# An Antibody Fv Against an Immunity Protein 35 Domain

The starting design is an antibody Fv that sits across helices, strands and loops of an Immunity protein 35 domain-containing protein from Bacteroidota. All structures and effects described here come from comparing computed models, not from measurement.

Target: MNKEELKQKLVELNIKSEFYSLDGESLPDRIVMSQNYDKWDVFYFDERGNRDGEKIFSSESVACNYVYDLLMRQKEIEKKYN

Starting design: VH: QVQLQESGPGLVKPSETLSLTCTVSGFSISFSIKHWVRQAPGKGLEWLGVIYPSGKAHYNTPFTSRLTISVDTSKNQFSLKLSSVTAADTAVYYCARLTLIGTYHWGQGTLVTVSS VL: EIVLTQSPDFQSVTPKEKVTITCRASQSVDDFLHWYQQKPDQSPKLLIKHATELISGIPSRFSGSGSGTDFTLTINSLEAEDAATYYCQQDYTGPLTFGQGTKLEIK

Folding the sequences together gives this model.
């Protein structure tokens, strides 16, 4: 999926917009996707300004799928307590 | 700078309620999965419960009748209340949070002693 | 409830040796297994998340392996500062549980 499709899926699933930044803006306590020419960086930007779990992708589609999987993991954890 | 900090009375009398607060700085607790864990002196780690961003809480089975975890988003704090305490509740109490990327961050811990 | 059983309970070790600590889960936890180091009078320090992912700032001599029910923490060249108690922890399902701990001492 591309970035617009990802954003649409996240909105449809009611994933809080405070959990992510798809335009490279590094805001604390969220998953950030940043494009640098042909590369897509994905990381969690923590409260200390560190990048946690950083991965670099050569494909927008692979990067977007990775962001989707990260954000869905939180939902899966909460389900397991049900 | 400390990002999670436990606070509350270090001494609690038997049968009373143990009350602790975790104060969070540098991020909003609204988006975190928040935990309380304790460790009796010389013992292992014991999970007490969790509260989700949704406000839903789950408690470890031995504590379901005595434990309440709550959140005050305006103060960026979450709290633990454990009623009817005994000497067996003497422990170091930790608050912790789980980030979106699956990293646990822990407070320093605070010792609570239950004694007459 | 998922029981985590660590082995050994205690090990006296010589610096620069390889140390292996195991954690066995009573049922599969996939990769939802985490390793902590705890020194006296300190909070637990996360070393490894999701079985294999080294936490930023943790020395590369620490590594994790396994999935499902059998997990291993490895310290490839033990240093004196690694003397501590080590815990595994699962968050696959509630209640969250910890292993009983493995204490490492320097011989």

Numbering is sequential along each chain. Binder residues carry the prefix VH or VL, and unprefixed residues belong to the target.

CDR-H3 lies over the target's strands, where VH R97 pairs with D29 and nearby E47, VH L100 and VH I101 rest against Y44, and VH T103 hydrogen-bonds to D52. CDR-H1 reaches K16, E18 and F19. CDR-H2 and CDR-L3 gather around Y81, while CDR-L1 and CDR-L2 meet R73. Each step compares one swap with the incumbent, the best design so far.

## Step 1. VL F32→Q

In CDR-L1, the ring of VL F32 lies against R73. The swap to glutamine raises predicted affinity, and this variant becomes the incumbent.

The glutamine only grazes R73 and K80, but VH I33 and VH Y52 now meet I77, and the VL D91 backbone hydrogen-bonds to K80. Removing the ring may let the Fv settle closer to the target's last helix.

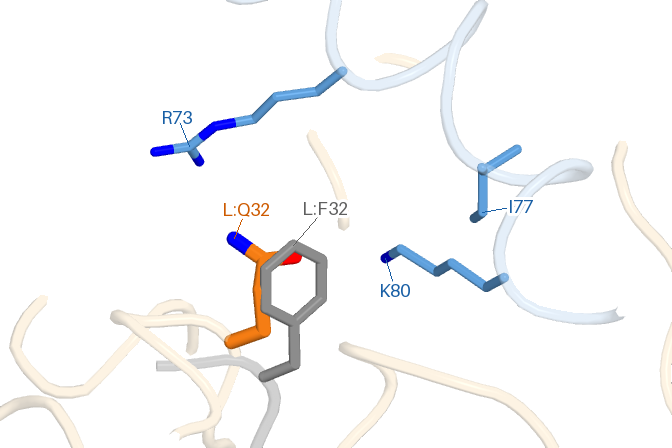
VL F32→Q, with the old side chain in gray, the new one in orange, and target residues R73, I77 and K80 in blue. The close-ups each come from a single predicted structure, whose polar contacts are dashed; some don't hold up in repeat predictions, and the text doesn't count them.

## Step 2. VH R97→N

VH R97, in CDR-H3, forms salt bridges with D29 and E47 and a hydrogen bond with Y44. Asparagine destabilizes the modelled complex, so arginine stays.

The asparagine cannot be placed reliably, which leaves its contacts unknown. A short, neutral amide probably lacks both the reach and the charge to serve this acidic patch.

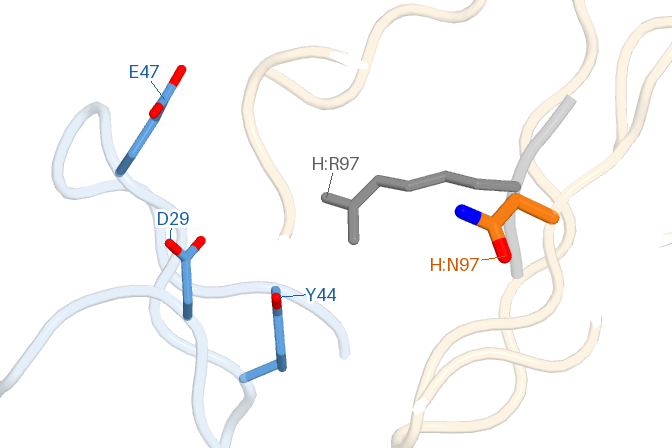
VH R97→N with target residues D29, Y44 and E47.

## Step 3. VH V50→W

VH V50, in CDR-H2, is among the side chains cradling Y81. Tryptophan is predicted to render the binder less sticky and is set aside.

The indole still touches Y81, which gains hydrogen bonds from the CDR-L3 backbone. However, VH W47 loses Y81, VH L100 loses R30, and VL D91 loses its bond to K80. The added bulk seems to disturb the surrounding fit.

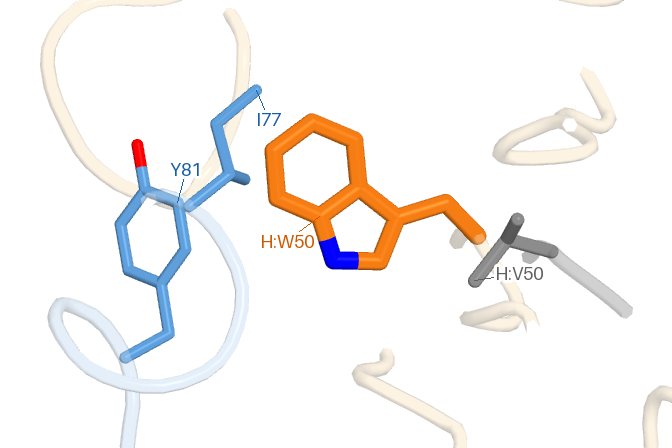
VH V50→W with target residues I77 and Y81.

## Step 4. VL E53→G

VL E53 sits in CDR-L2 and makes no lasting contact with the target. With glycine there, predicted binding is impaired, and the incumbent stands.

Glycine makes no lasting contact either, so contacts do not explain the result. A floppier loop or the loss of a distant attraction to R73 might contribute.

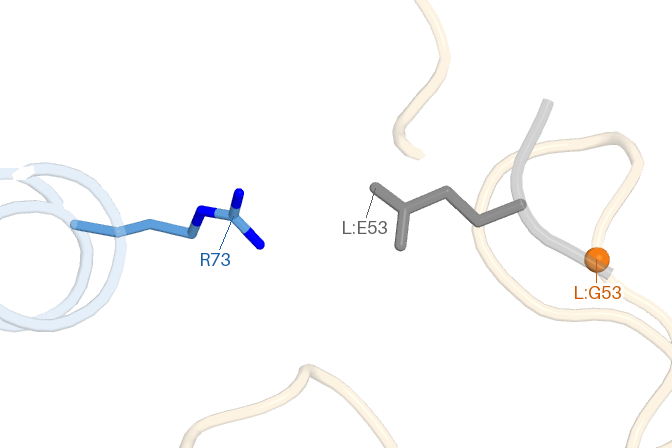
VL E53→G with target residue R73.

## Step 5. VH H35→Y

VH H35, in CDR-H1, just brushes Y81. The model suggests that tyrosine makes little difference to binding, and histidine is retained.

Tyrosine finds no regular partner on the target. VH I33 gains Q74, while VH V50 parts from Y81 and VH L100 from R30 and Y44. The contacts alone do not show why these losses cost so little.

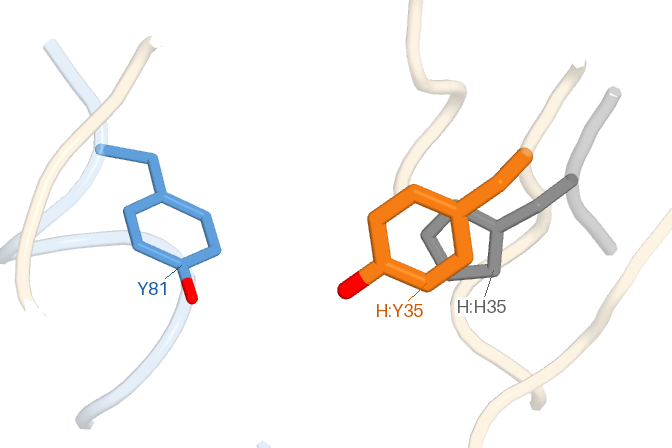
VH H35→Y with target residue Y81.

## Step 6. VL T93→N

VL T93, in CDR-L3, hydrogen-bonds to the backbone of K80. The swap to asparagine keeps predicted affinity about the same and is not carried forward.

Asparagine gives up the bond and only skims K80. That bond appears to be worth little, perhaps because water can replace it.

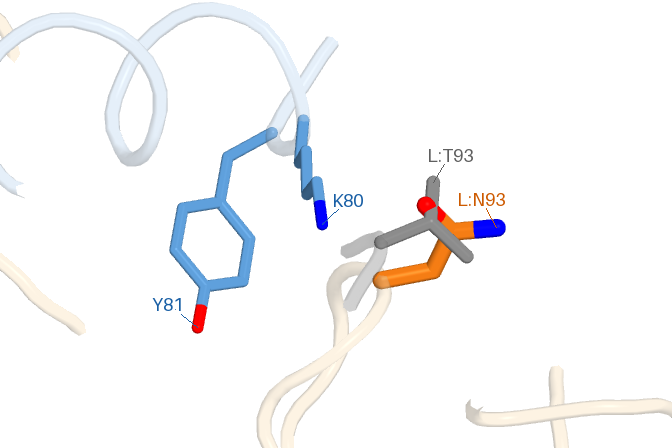
VL T93→N with target residues K80 and Y81.

## Step 7. VH Y52→F

VH Y52, in CDR-H2, spreads its ring across I77, E78 and Y81. Phenylalanine stabilizes the computed complex and joins the incumbent.

The ring keeps the same partners, so no new contact accounts for the gain. One possibility is that the tyrosine hydroxyl sheds water on binding without earning a hydrogen bond in return, a cost phenylalanine avoids.

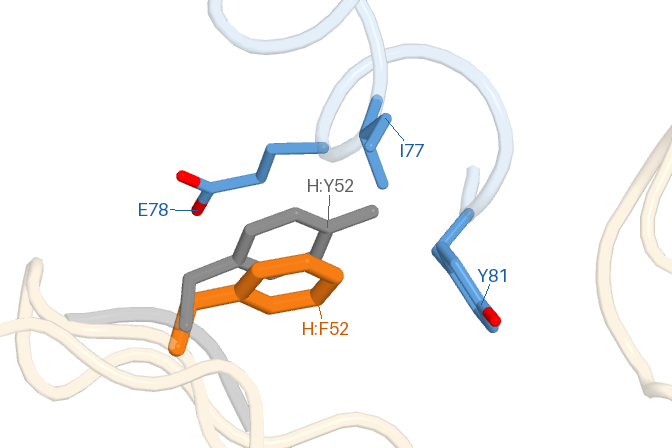
VH Y52→F with target residues I77, E78 and Y81.

## Step 8. VH I101→T

VH I101, in CDR-H3, nestles against Y44, D52 and L70. Threonine renders the binder less sticky in the model, so isoleucine remains.

Threonine holds on to Y44 and hydrogen-bonds to D52, but no longer reaches L70. Elsewhere, CDR-H1 picks up contacts with Q74, while VH F27 loses E47 and VH L100 loses R30. The new polar bond apparently fails to repay the lost hydrophobic contact.

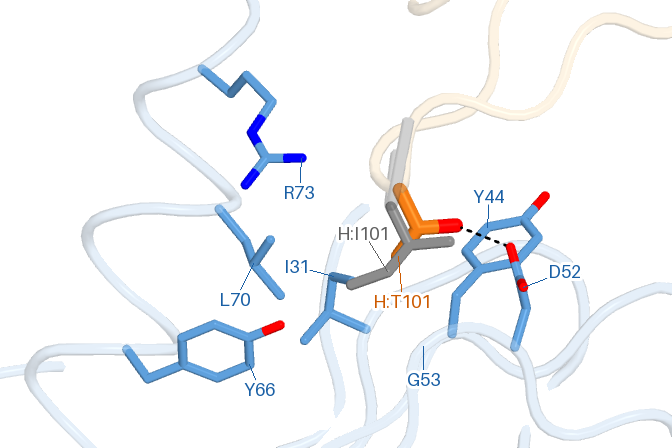
VH I101→T with target residues including Y44, D52 and L70.

## Step 9. VH T103→D

VH T103, also in CDR-H3, hydrogen-bonds to D52. Computed binding is impaired with aspartate, and the swap is dropped.

The new carboxylate sits close to that of D52, and VH F31 loses touch with K16. Trading a hydrogen-bond donor for a repelling charge is the likely cause.

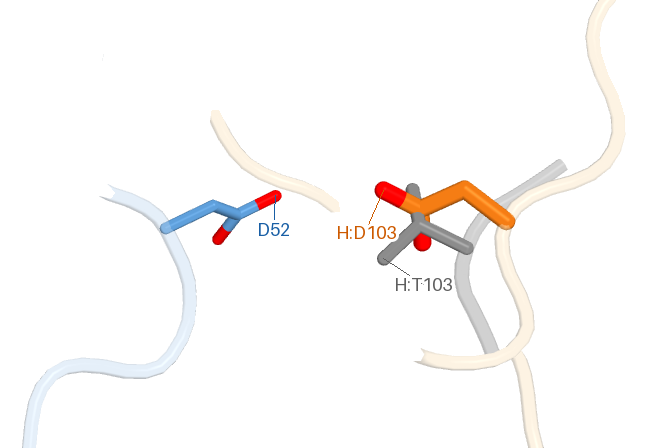
VH T103→D with target residue D52.

## Step 10. VH I101→N

The incumbent still sets VH I101 against Y44, D52 and L70. The modelled complex suggests that asparagine loosens binding, and isoleucine is kept.

Like threonine, asparagine touches Y44, hydrogen-bonds to D52 and misses L70. This time no other contacts shift, which strengthens the inference that nonpolar contact reaching L70 is what matters here.

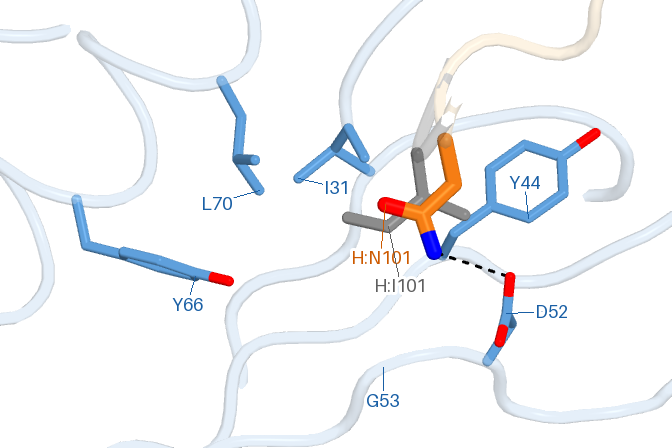
VH I101→N with target residues including Y44, D52 and L70.

## Step 11. VH F27→L

VH F27, in CDR-H1, leans on D29 and E47. Leucine leaves expected affinity essentially unchanged, and the incumbent stays as it is.

Leucine covers the same residues, which suggests that this position needs some bulk but not necessarily an aromatic ring.

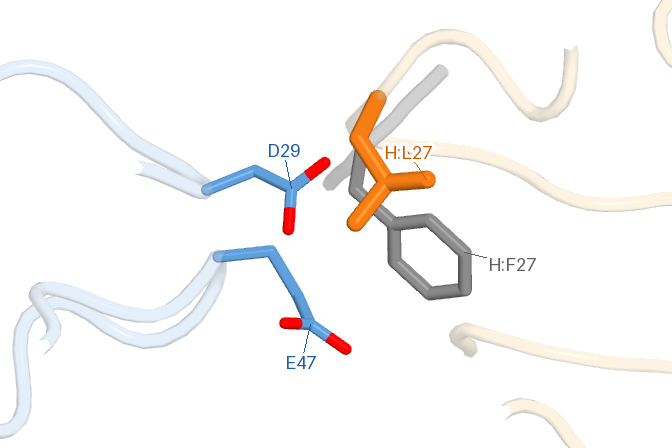
VH F27→L with target residues D29 and E47.

## Step 12. VH F52→R

VH F52, carried from step 7, covers I77, E78 and Y81. Arginine leaves the predicted stability of the complex about the same, so phenylalanine keeps its place.

Arginine lies along Y81 and N82 and hydrogen-bonds to their backbone. CDR-H1 gains contacts with D29 and Y81, while VH I33 loses I77, VH W47 loses Y81, and VH S54 loses its bond to E78. A different set of interactions seems to add up to similar value.

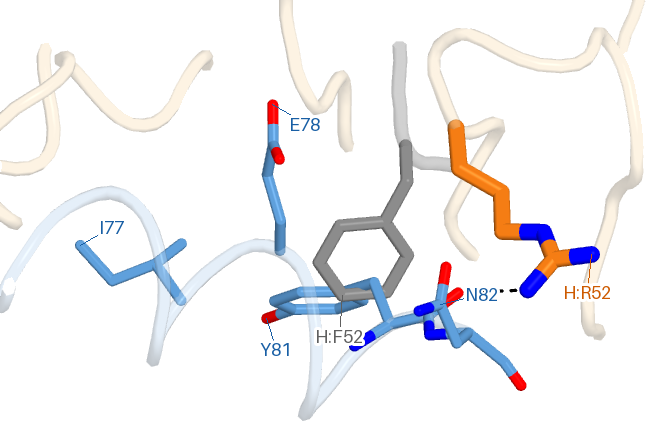
VH F52→R with target residues I77, E78, Y81 and N82.

## Step 13. VH F31→N

VH F31, in CDR-H1, rests against K16, E18 and F19. Asparagine is predicted to render the binder far stickier, and this variant becomes the incumbent.

The amide hydrogen-bonds to K16 and E18 while staying in touch with F19. Because it can both accept and donate, an amide suits neighbouring groups of opposite charge. The phenyl ring probably screened those charges from water while offering them no such bonds.

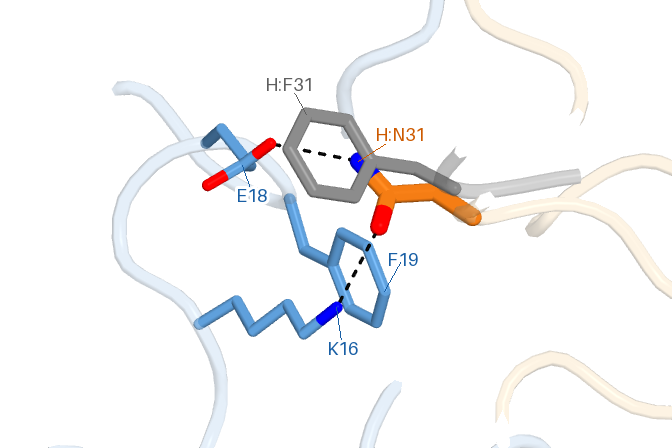
VH F31→N with target residues K16, E18 and F19.

## Step 14. VH V50→L

VH V50 still supports Y81 from CDR-H2. With leucine, predicted binding is impaired, and valine stays.

Leucine also meets Y81, but VH I33 loses I77. VH N31 trades its side-chain bonds with K16 and E18 for backbone-mediated ones with E18 and D29, and VH F27 gains P28. As with tryptophan, a larger residue here appears to shift the fit well beyond its own neighbourhood.

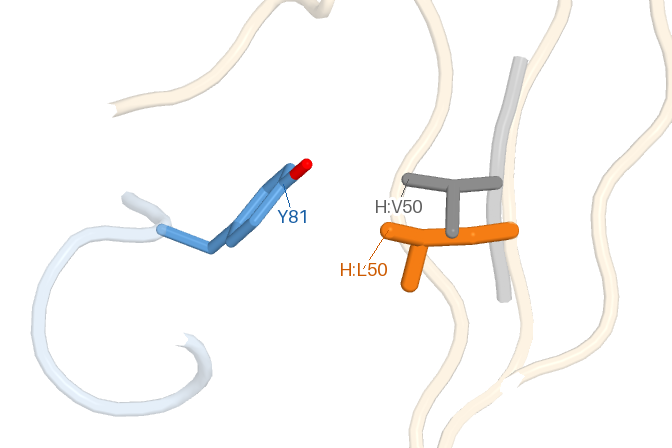
VH V50→L with target residue Y81.

## Step 15. VH F52→L

The ring of VH F52 spans I77, E78 and Y81. The model suggests that leucine loosens binding, so the swap is not kept.

Leucine retains E78 and Y81 but loses I77, despite which K80 gains hydrogen bonds from VL Q32 and the VL D91 backbone. Arginine also gives up I77, but makes bonds of its own. Leucine probably falls short because it covers less surface and cannot compensate in that way.

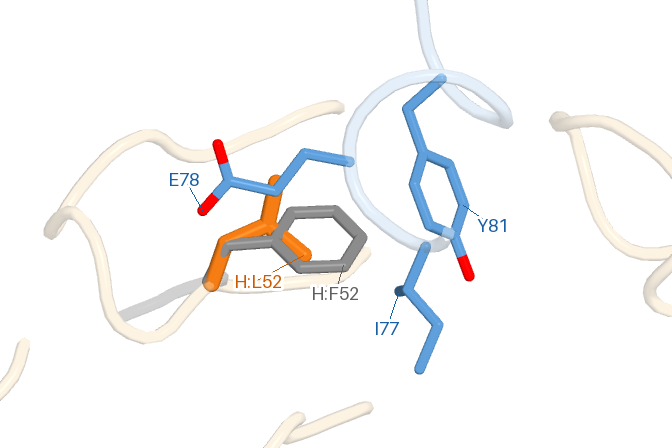
VH F52→L with target residues I77, E78 and Y81.

## Step 16. VH T103→I

VH T103 offers its hydroxyl to D52 from CDR-H3. Isoleucine greatly destabilizes the modelled complex, and threonine is retained.

Isoleucine scarcely reaches D52, and a new contact between VH L98 and I77 does not make up the loss. Taken with the aspartate result, this points to a need for a small hydrogen-bond donor beside the carboxylate.

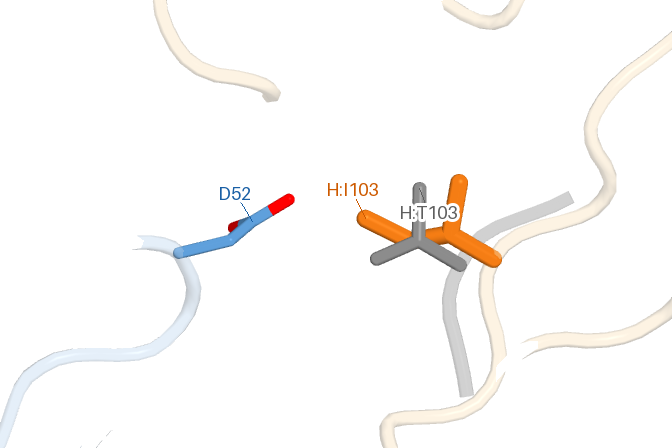
VH T103→I with target residue D52.

## The best design of the series

The top-ranked variant is the incumbent from step 13, which carries VL F32→Q, VH Y52→F and VH F31→N. It is predicted to bind far better than the starting design, and its interface is modelled with confidence.

Final design: VH: QVQLQESGPGLVKPSETLSLTCTVSGFSISNSIKHWVRQAPGKGLEWLGVIFPSGKAHYNTPFTSRLTISVDTSKNQFSLKLSSVTAADTAVYYCARLTLIGTYHWGQGTLVTVSS VL: EIVLTQSPDFQSVTPKEKVTITCRASQSVDDQLHWYQQKPDQSPKLLIKHATELISGIPSRFSGSGSGTDFTLTINSLEAEDAATYYCQQDYTGPLTFGQGTKLEIK

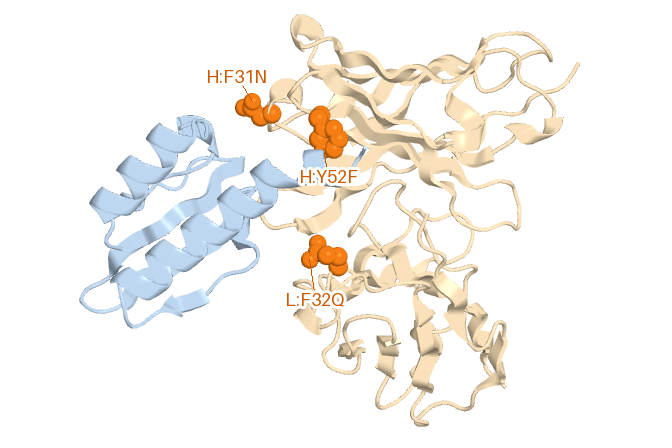
The whole final complex, with the target in pale blue, the binder in pale orange, and the side chains that differ from the start as orange spheres.

## What this target wants from a binder

The predictions favor polar partners matched to the target's charged groups: arginine at VH 97 for D29 and E47, threonine at VH 103 for D52, and a small amide at VH 31 for K16 and E18. Beside these, they favor a hydrophobic side chain at VH 101 that reaches L70. VH L100 also makes broad contact, though no swap tests it.

Around I77 and Y81, the models prefer a compact valine at VH 50 and phenylalanine at VH 52, where arginine does about as well. Glutamine is favored over phenylalanine at VL 32. VH 27, VH 35 and VL 93 each tolerate the one alternative tried.

The predictions argue against extra bulk at VH 50, leucine at VH 52, a phenyl ring at VH 31, short polar residues at VH 97 or VH 101, and glycine at VL 53. At VH 103, facing D52, they disfavor an acid and, more strongly, a nonpolar side chain.